# Designing a Minibinder for an Archaeal Winged Helix Protein

The target is a winged helix DNA-binding domain-containing protein from Archaea, possibly just one domain of it. Its site is a largely helical, hydrophobic surface with several lysines.

Target sequence: MEKFVEETLPIPRELDPVLMNPKRFLIASLLYMLGPQTMSFIQKALKIPWGPLYTHLKRMEDEGYVRTRRVITPLGPRTMIELTERGIEAYKRLLNELQKITSLHMNSQRLGR

The 80-residue starting binder meets it with two helices: DRSRYLKWFRQVIKSFARLIKFAIKVLRKLLKKLYDDDDDDDDDDDDDDDPDPKKKIKPVLAQLEALRELFKALRKILKD

Backbone model:
């Protein structure tokens, strides 16, 4: 019976390794909540140095979670970042897995386990 | 081993909670600076007639606070 806790905890593969990075998680969170944003906005909102920011976005893009678009505006070209449908689903899935942990723990404590 | 997995997970959740708290502070400050609401004191903080970005921002900040509370709860669970 001591193995119940081990069986209810998510295994690492259920926790998305791309999004289980604090900076990438927040990038995904902002894009999910706000929709498409400029790379400059993301950089300023999270105070991530430009090099690491590019690396994080590349990693997310390689996994198919974000796409970049260059848009030409009256103020010049801008790089827009947005979540793909795959990225939205991955973000929501990760949130759901984390919320399950809180729900299962509360139920286990109520039952005296 | 399972103890090592829990230790890793606890560290990651702690990092999430801390970074979300930081992001909330930075985002609130950034959005205020971009829109100069402090310099528009004559607007009387009654900008409902002219929809502005801070109405869009308040729901986002609330969602970030909810995320922060989720990770704080997870962190508490992993300490117990």
């Amino acid at each position: 019976m001591e193995k119940f806790v081990e069986e209810t905890l998510p295994i690492p593969r259920e926790l998305d390794p791309v999004l289980m990075n604090p900076k990438r998680f927040l990038i995904a969170s902002l894009l999910y909540m706000l929709g498409p944003q400029t790379m400059s906005f993301i950089q300023k909102a999270l105070k991530i140095p430009w090099g690491p920011l590019y690396t994080h976005l590349k990693r997310m893009e390689d996994e198919g979670y974000v796409r970049t678009r260059r848009v030409i505006t009256p103020l010049g070209p801008r790089t827009m970042i947005e979540l793909t449908e795959r990225g939205i689903e991955a973000y929501k899935r990760l949130l759901n897995e984390l919320q399950k942990i809180t729900s299962l723990h509360m139920n286990s404590q109520r039952l005296g386990r | 081993d399972r103890s090592r997995y829990l230790k890793w997970f606890r560290q990651v959740i702690k990092s999430f909670a801390r970074l979300i708290k930081f992001a909330i502070k930075v985002l609130r400050k950034l959005l205020k600076k971009l829109y100069d609401d402090d310099d528009d004191d004559d607007d009387d903080d009654d900008d409902d007639d002219d929809p502005d970005p801070k109405k869009k921002i308040k729901p986002v900040l609330a969602q970030l606070e909810a995320l922060r509370e989720l990770f704080k709860a997870l962190r508490k669970i992993l300490k117990d």

All structures and binding effects here are computed, not measured. Each trial mutates the template, the best binder so far. Target residues are labelled as such; all others are the binder's.

## The two helices and their partners

Trial 1 changes Val12 to Phe and Phe71 to Thr. Val12, in helix 1, touches target Met20; Phe71, in helix 2, touches target Phe25 and Leu98. Does this undermine the template?

Result: No, predicted binding keeps pace, and the template stays. Thr71 makes no steady contact, but Phe12 spans target Met20, Asn21, Pro22 and Phe25, perhaps compensating.

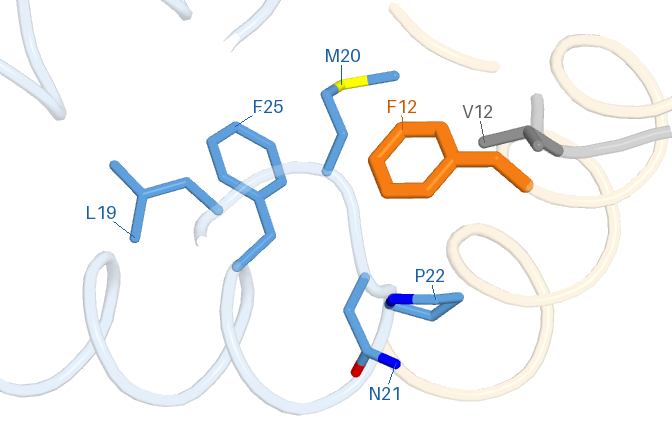
Val12 to Phe, with the old side chain gray, the new orange, and target residues including Met20 and Phe25 blue. Only one of the repeated predictions is pictured each time, with dashes for its possible hydrogen bonds; the text follows the consensus of the predictions, so the two can differ.

Trial 2 changes Tyr5 to Ala, Leu64 to Glu and Ile77 to Val. Tyr5 hydrogen-bonds to target Pro10's backbone, Leu64 touches target Met33, and Ile77 meets target Thr102 and His105. Does this hurt binding?

Result: Yes, predicted binding suffers greatly. No reliable pose emerges; smaller side chains and a charge beside methionine may weaken packing.

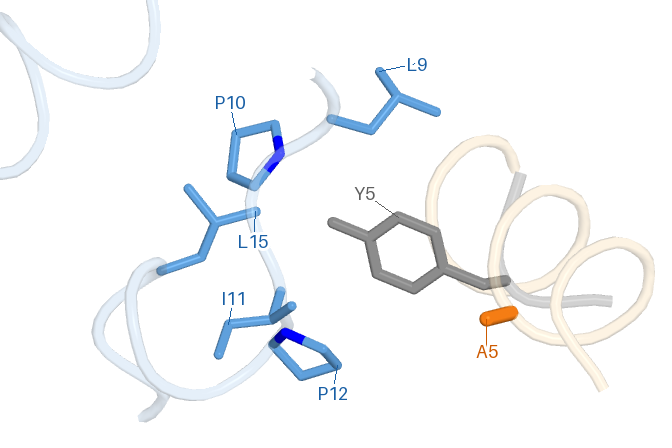
Tyr5 to Ala, overlaid on the template's pose near target Pro10 and Pro12.

Trial 3 changes Leu19 to Asp and Asp80 to Asn. Leu19 lies against target Pro22, Lys23 and Leu26; terminal Asp80 has no steady partner. Is this a stronger or weaker candidate?

Result: Much stronger, by prediction, and both mutations enter the template. Asp19 still touches target Pro22 and forms a salt bridge with target Lys23, while Ala23 gains target Leu26. Charge pairing is a plausible explanation, though neither mutation is tested alone.

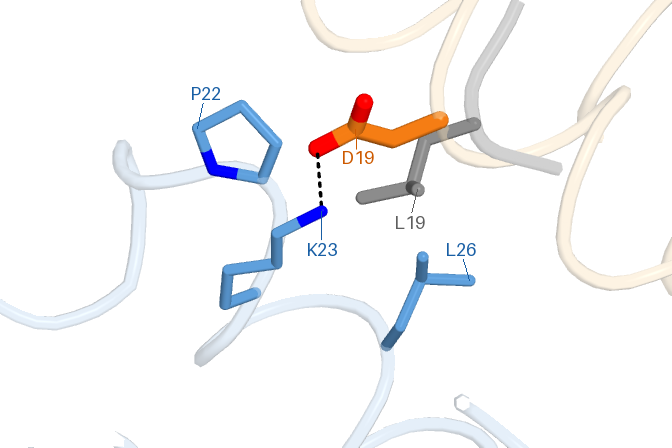
Leu19 to Asp beside target Pro22, Lys23 and Leu26.

## Along helix 1

Trial 4 changes Tyr5 to Val and Ser15 to Trp. Tyr5 now only grazes target Ile11, Pro12 and Leu15; Ser15 brushes target Pro22. What happens to affinity?

Result: Predicted affinity holds steady, so neither mutation is kept. Val5 rests on target Pro12 and Trp15 adds little contact, suggesting peripheral positions.

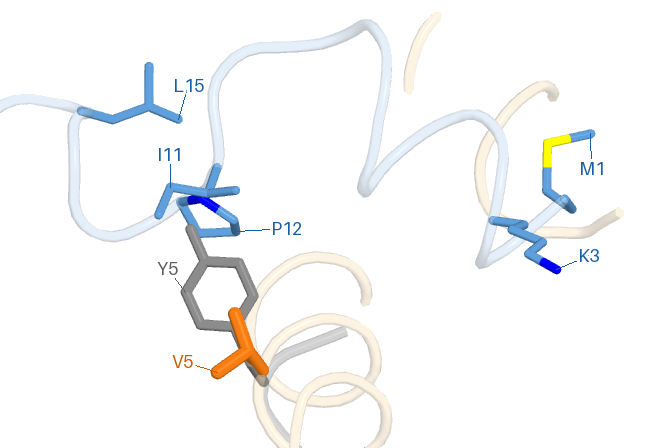
Tyr5 to Val near target Ile11, Pro12 and Leu15.

Trial 5 changes the lightly engaged Tyr5 to Leu, plus Ile20 to Lys and Ala23 to Leu, both against target Leu26. Does binding rise?

Result: No, predicted binding falls sharply, with no dependable pose. Burying lysine or crowding alanine's small space could be responsible.

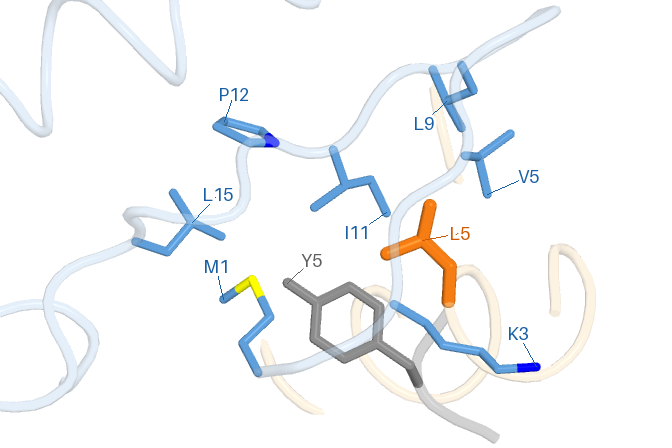
Tyr5 to Leu, overlaid on the template's pose near target Ile11 and Pro12.

Trial 6 changes Phe9 to Ile, Asp19 to Leu and Leu27 to Tyr. Phe9 touches target Leu15, Met20 and Ile101, Asp19 holds the salt bridge, and Leu27 meets target Ala45. Does this undermine the template?

Result: Yes, severely in the prediction, and the binder's placement is uncertain. Leucine cannot form the bridge, and isoleucine may fill the hydrophobic patch less well.

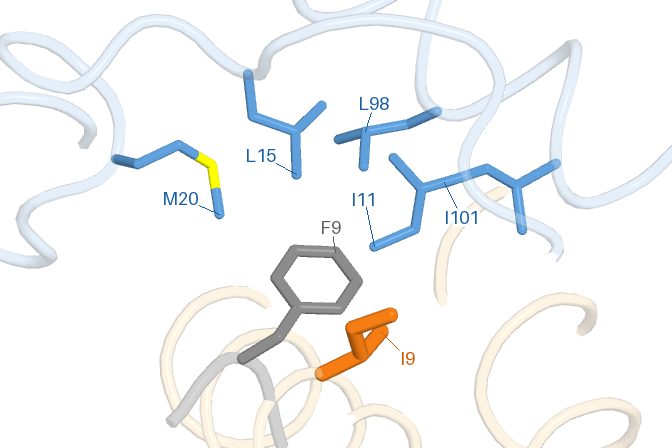
Phe9 to Ile among target Leu15, Met20 and Ile101.

Trial 7 changes Phe16 to Asn and Phe22 to Leu. Phe16 covers target Met20, Asn21, Pro22 and Phe25; Phe22 touches target Lys47. Does this hurt binding?

Result: Yes, modelled binding weakens. Asn16 retains only target Pro22 and Leu22 has no steady partner, so lost ring packing probably matters.

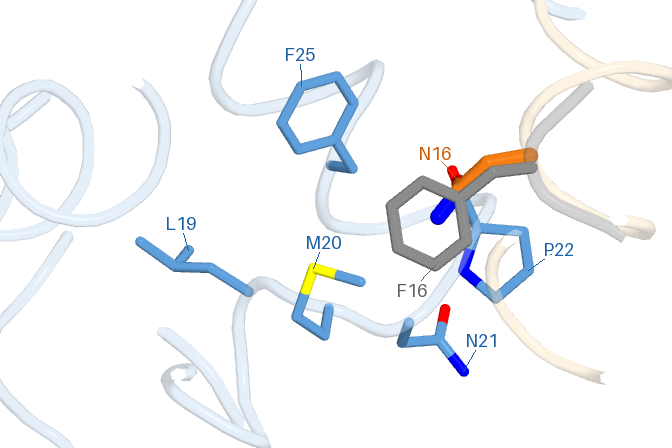
Phe16 to Asn near target Met20, Pro22 and Phe25.

## Helix 2 and its helix 1 neighbours

Trial 8 changes Asp19 to Thr, Leu27 to His and Phe71 to Arg. Their respective target partners include Lys23, Ala45 and Phe25. Is this candidate stronger or weaker?

Result: Far weaker, by prediction, with no trustworthy pose. Losing the salt bridge while placing a charge against hydrophobic residues may explain it.

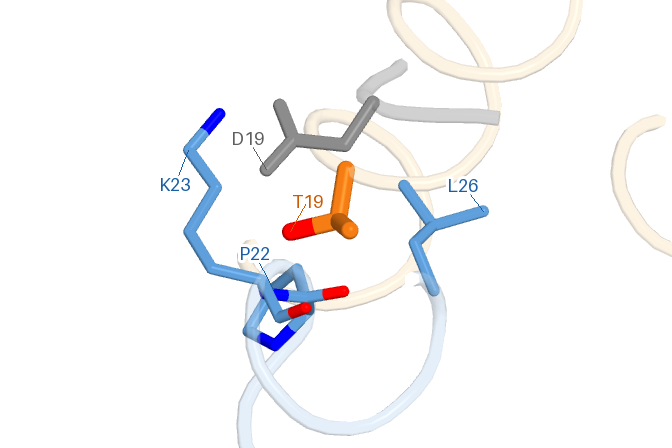
Asp19 to Thr, overlaid on the template's pose near target Pro22 and Lys23.

Trial 9 changes Ile13 to Arg, Leu70 to Lys and Leu78 to Phe. Ile13 lacks steady target contact, Leu70 touches target Leu98 and Gln99, and Leu78 touches target Leu9. What happens to affinity?

Result: Computed affinity drops steeply. Lys70 only skims target Gln99, while Arg13 and Phe78 have no steady target partners. Lost leucine packing is a likely contributor.

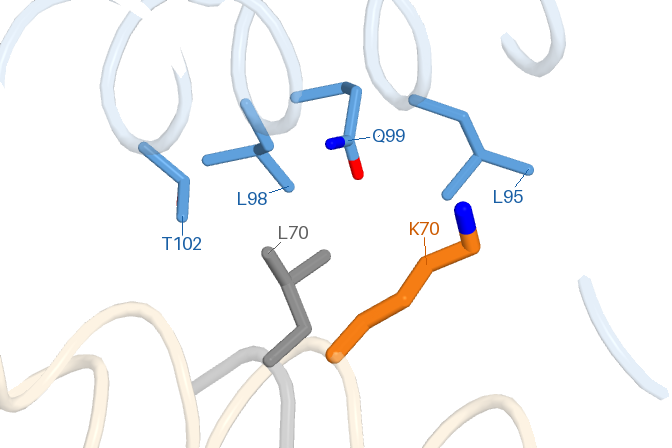
Leu70 to Lys beside target Leu98 and Gln99.

Trial 10 changes Asp19 to Gln and Phe71 to Ala. Asp19 pairs with target Lys23; Phe71 rests against target Phe25 and Leu98. Does binding rise?

Result: No, predicted binding falls sharply. Gln19 hydrogen-bonds to target Lys23, and Ala71 loses the ring's contacts. A neutral amide may substitute poorly for a charge, but the two effects cannot be separated.

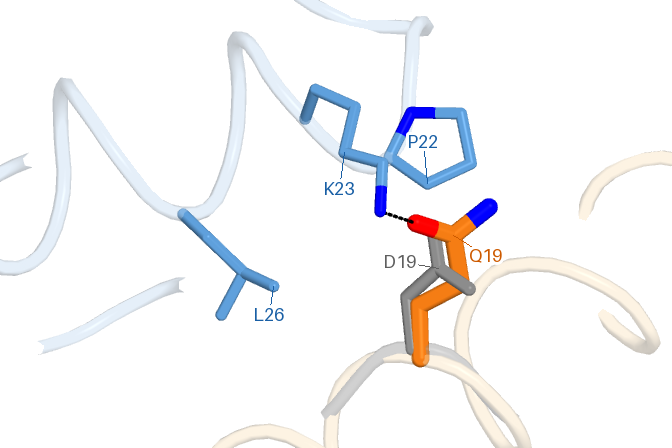
Asp19 to Gln beside target Pro22 and Lys23.

Trial 11 changes Leu27 to Arg, Leu64 to Asp and Phe71 to Leu. Their respective target partners include Ala45, Met33 and Phe25. Does this undermine the template?

Result: Yes, modelled binding is far poorer and the pose unresolved. As in trial 2, an acid at position 64 may suit its hydrophobic surroundings badly.

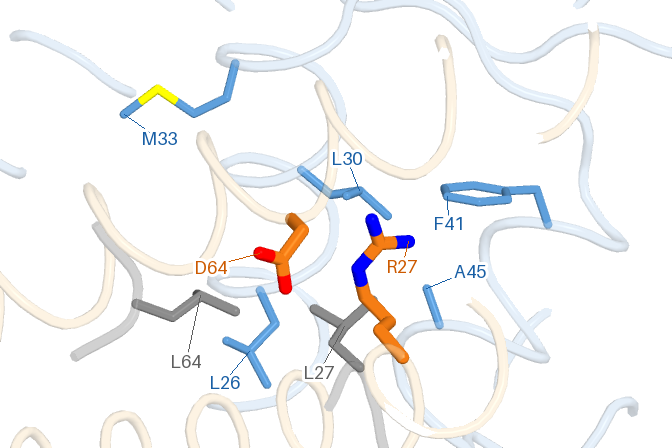
Leu27 to Arg and Leu64 to Asp near target Met33, Phe41 and Ala45.

Trial 12 changes Tyr5 to Lys, Phe9 to Asp and Phe71 to His. Tyr5 grazes target Pro12, Phe9 meets target Leu15, Met20 and Ile101, and Phe71 meets target Phe25 and Leu98. Does this hurt binding?

Result: Yes, predicted binding suffers heavily, without a credible pose. Burying aspartate in Phe9's hydrophobic patch is probably costly.

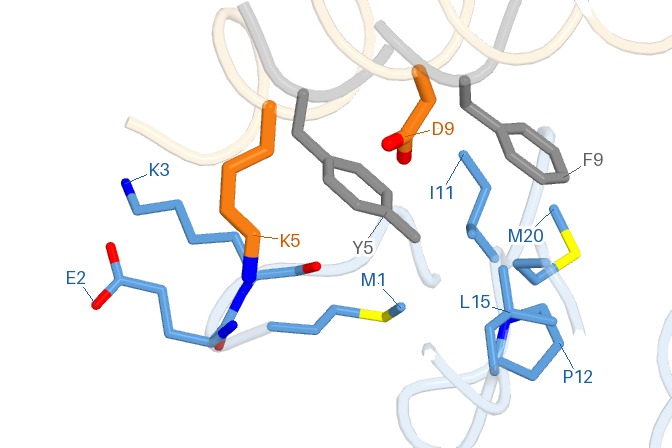
Phe9 to Asp and Tyr5 to Lys, overlaid on the template's pose near target Pro12, Leu15 and Met20.

Trial 13 changes Phe71 to Ile and Leu74 to Met. Both touch target Leu98, and Leu74 also reaches target Ile101 and Thr102. Is this candidate stronger or weaker?

Result: Weaker, the prediction suggests. Met74 keeps all three partners, but Ile71 has none, and Leu64 and Leu67 lose contacts. Helix 2 may sit less snugly.

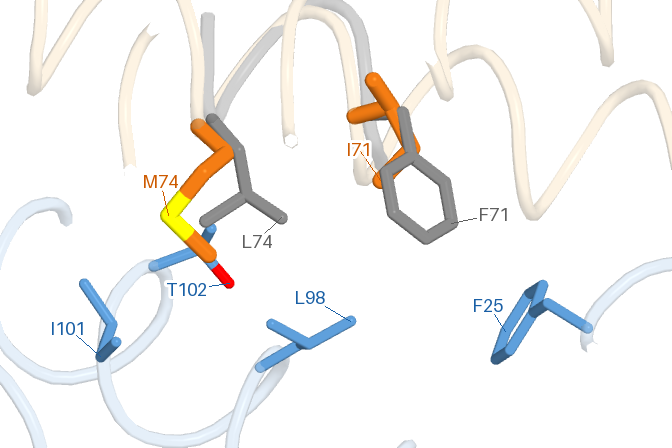
Leu74 to Met and Phe71 to Ile near target Phe25, Leu98 and Ile101.

Trial 14 changes Asp19 to Trp, at the bridge to target Lys23, and Phe71 to Leu, against target Phe25 and Leu98. What happens to affinity?

Result: Predicted affinity plunges, leaving no reliable contacts to inspect. As in trials 8 and 10, losing both acid and ring may be too costly.

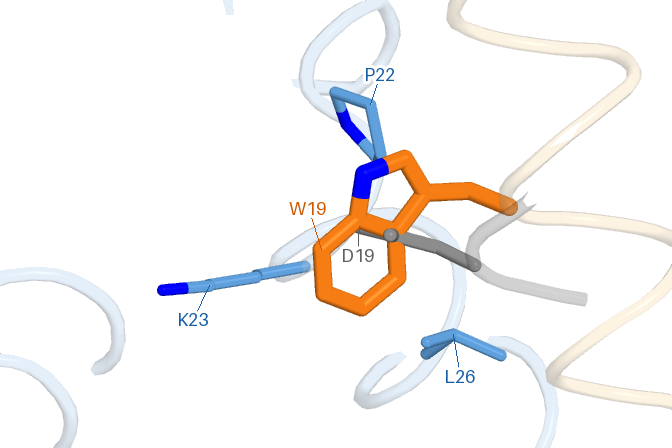
Asp19 to Trp near target Pro22, Lys23 and Leu26.

## Around target Pro22 and the rim

Trial 15 changes Tyr5 to Phe, Asp19 to Glu and Phe22 to Lys. Tyr5 brushes target Pro12, Asp19 pairs with target Lys23, and Phe22 touches target Lys47. Does binding rise?

Result: No, predicted binding stays about level, and the template stands. Phe5 touches target Pro12, and Glu19 preserves the bridge, although Lys22 brings a like charge near target Lys23. Either acid seems workable at position 19.

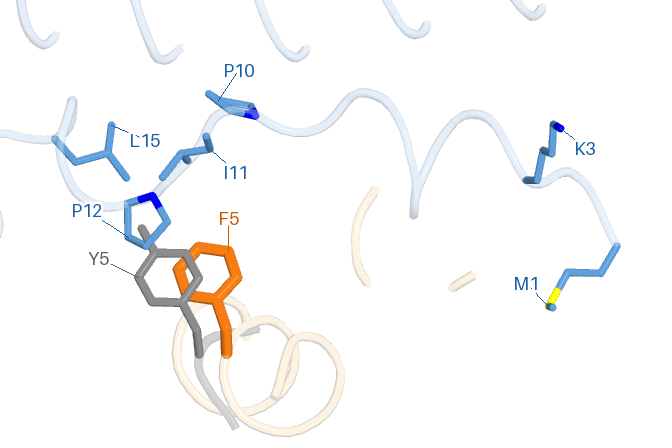
Tyr5 to Phe near target Ile11 and Pro12.

Trial 16 changes Phe16 to His, Asp41 to Pro and Val60 to Leu. Phe16 covers target Met20 through Pro22 and Phe25, loop residue Asp41 has no steady partner, and Val60 touches target Met33 and Leu34. Does this undermine the template?

Result: No, predicted binding improves, and all three mutations are kept. His16 retains most of the ring packing, unlike Asn16, and hydrogen-bonds to target Met20's backbone. Leu60 meets target Leu30 and Leu34. Either could help, but no mutation is isolated.

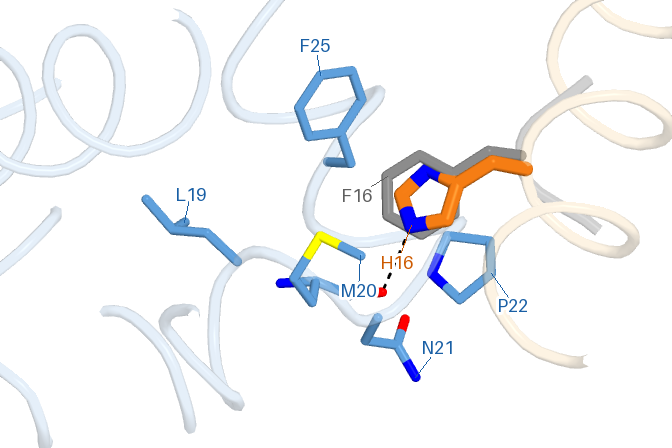
Phe16 to His beside target Met20, Pro22 and Phe25.

Trial 17 changes Leu27 to Ser and Pro53 to Lys. Leu27 touches target Ala45; Pro53, in helix 2, has no steady partner. Does this hurt binding?

Result: No, computed binding is essentially unchanged, and the template stays. Ser27 only grazes target Ala45 and Lys53 approaches the like charge of target Lys44, suggesting a tolerant rim.

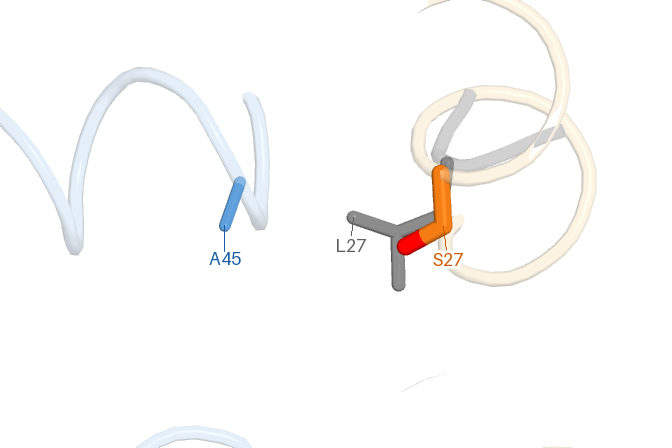
Leu27 to Ser beside target Ala45.

## The whole interface

The best design comes from trial 16 and is predicted to bind far better than the start. It carries Phe16 to His, Leu19 to Asp, Asp41 to Pro, Val60 to Leu and Asp80 to Asn.

Final sequence: DRSRYLKWFRQVIKSHARDIKFAIKVLRKLLKKLYDDDDDPDDDDDDDDDPDPKKKIKPLLAQLEALRELFKALRKILKN

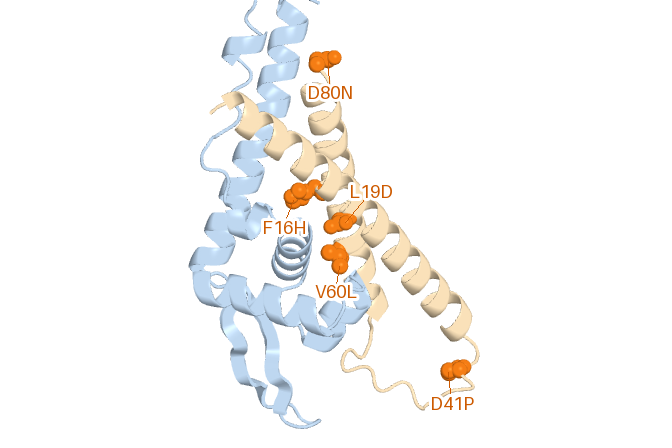
The final complex, with the target pale blue, the binder pale orange and mutated side chains as orange spheres.

On helix 1, the predictions favor an acid at position 19 for target Lys23, a ring at 16 over target Met20, Pro22 and Phe25, and phenylalanine at 9 against target Leu15 and Ile101. On helix 2, they favor hydrophobic side chains: Leu60 against target Leu30 and Leu34, and Leu70, Phe71 and Leu74 around target Leu98. Phe71 is replaced without predicted loss only alongside Val12 to Phe. Positions 5, 15 and 27 appear to accept some variation.

The predictions disfavor losing the acid at 19, adding bulk at 23, and placing charges at 9, 20, 64, 70 or 71. Because every trial combines mutations, each of these preferences remains an inference.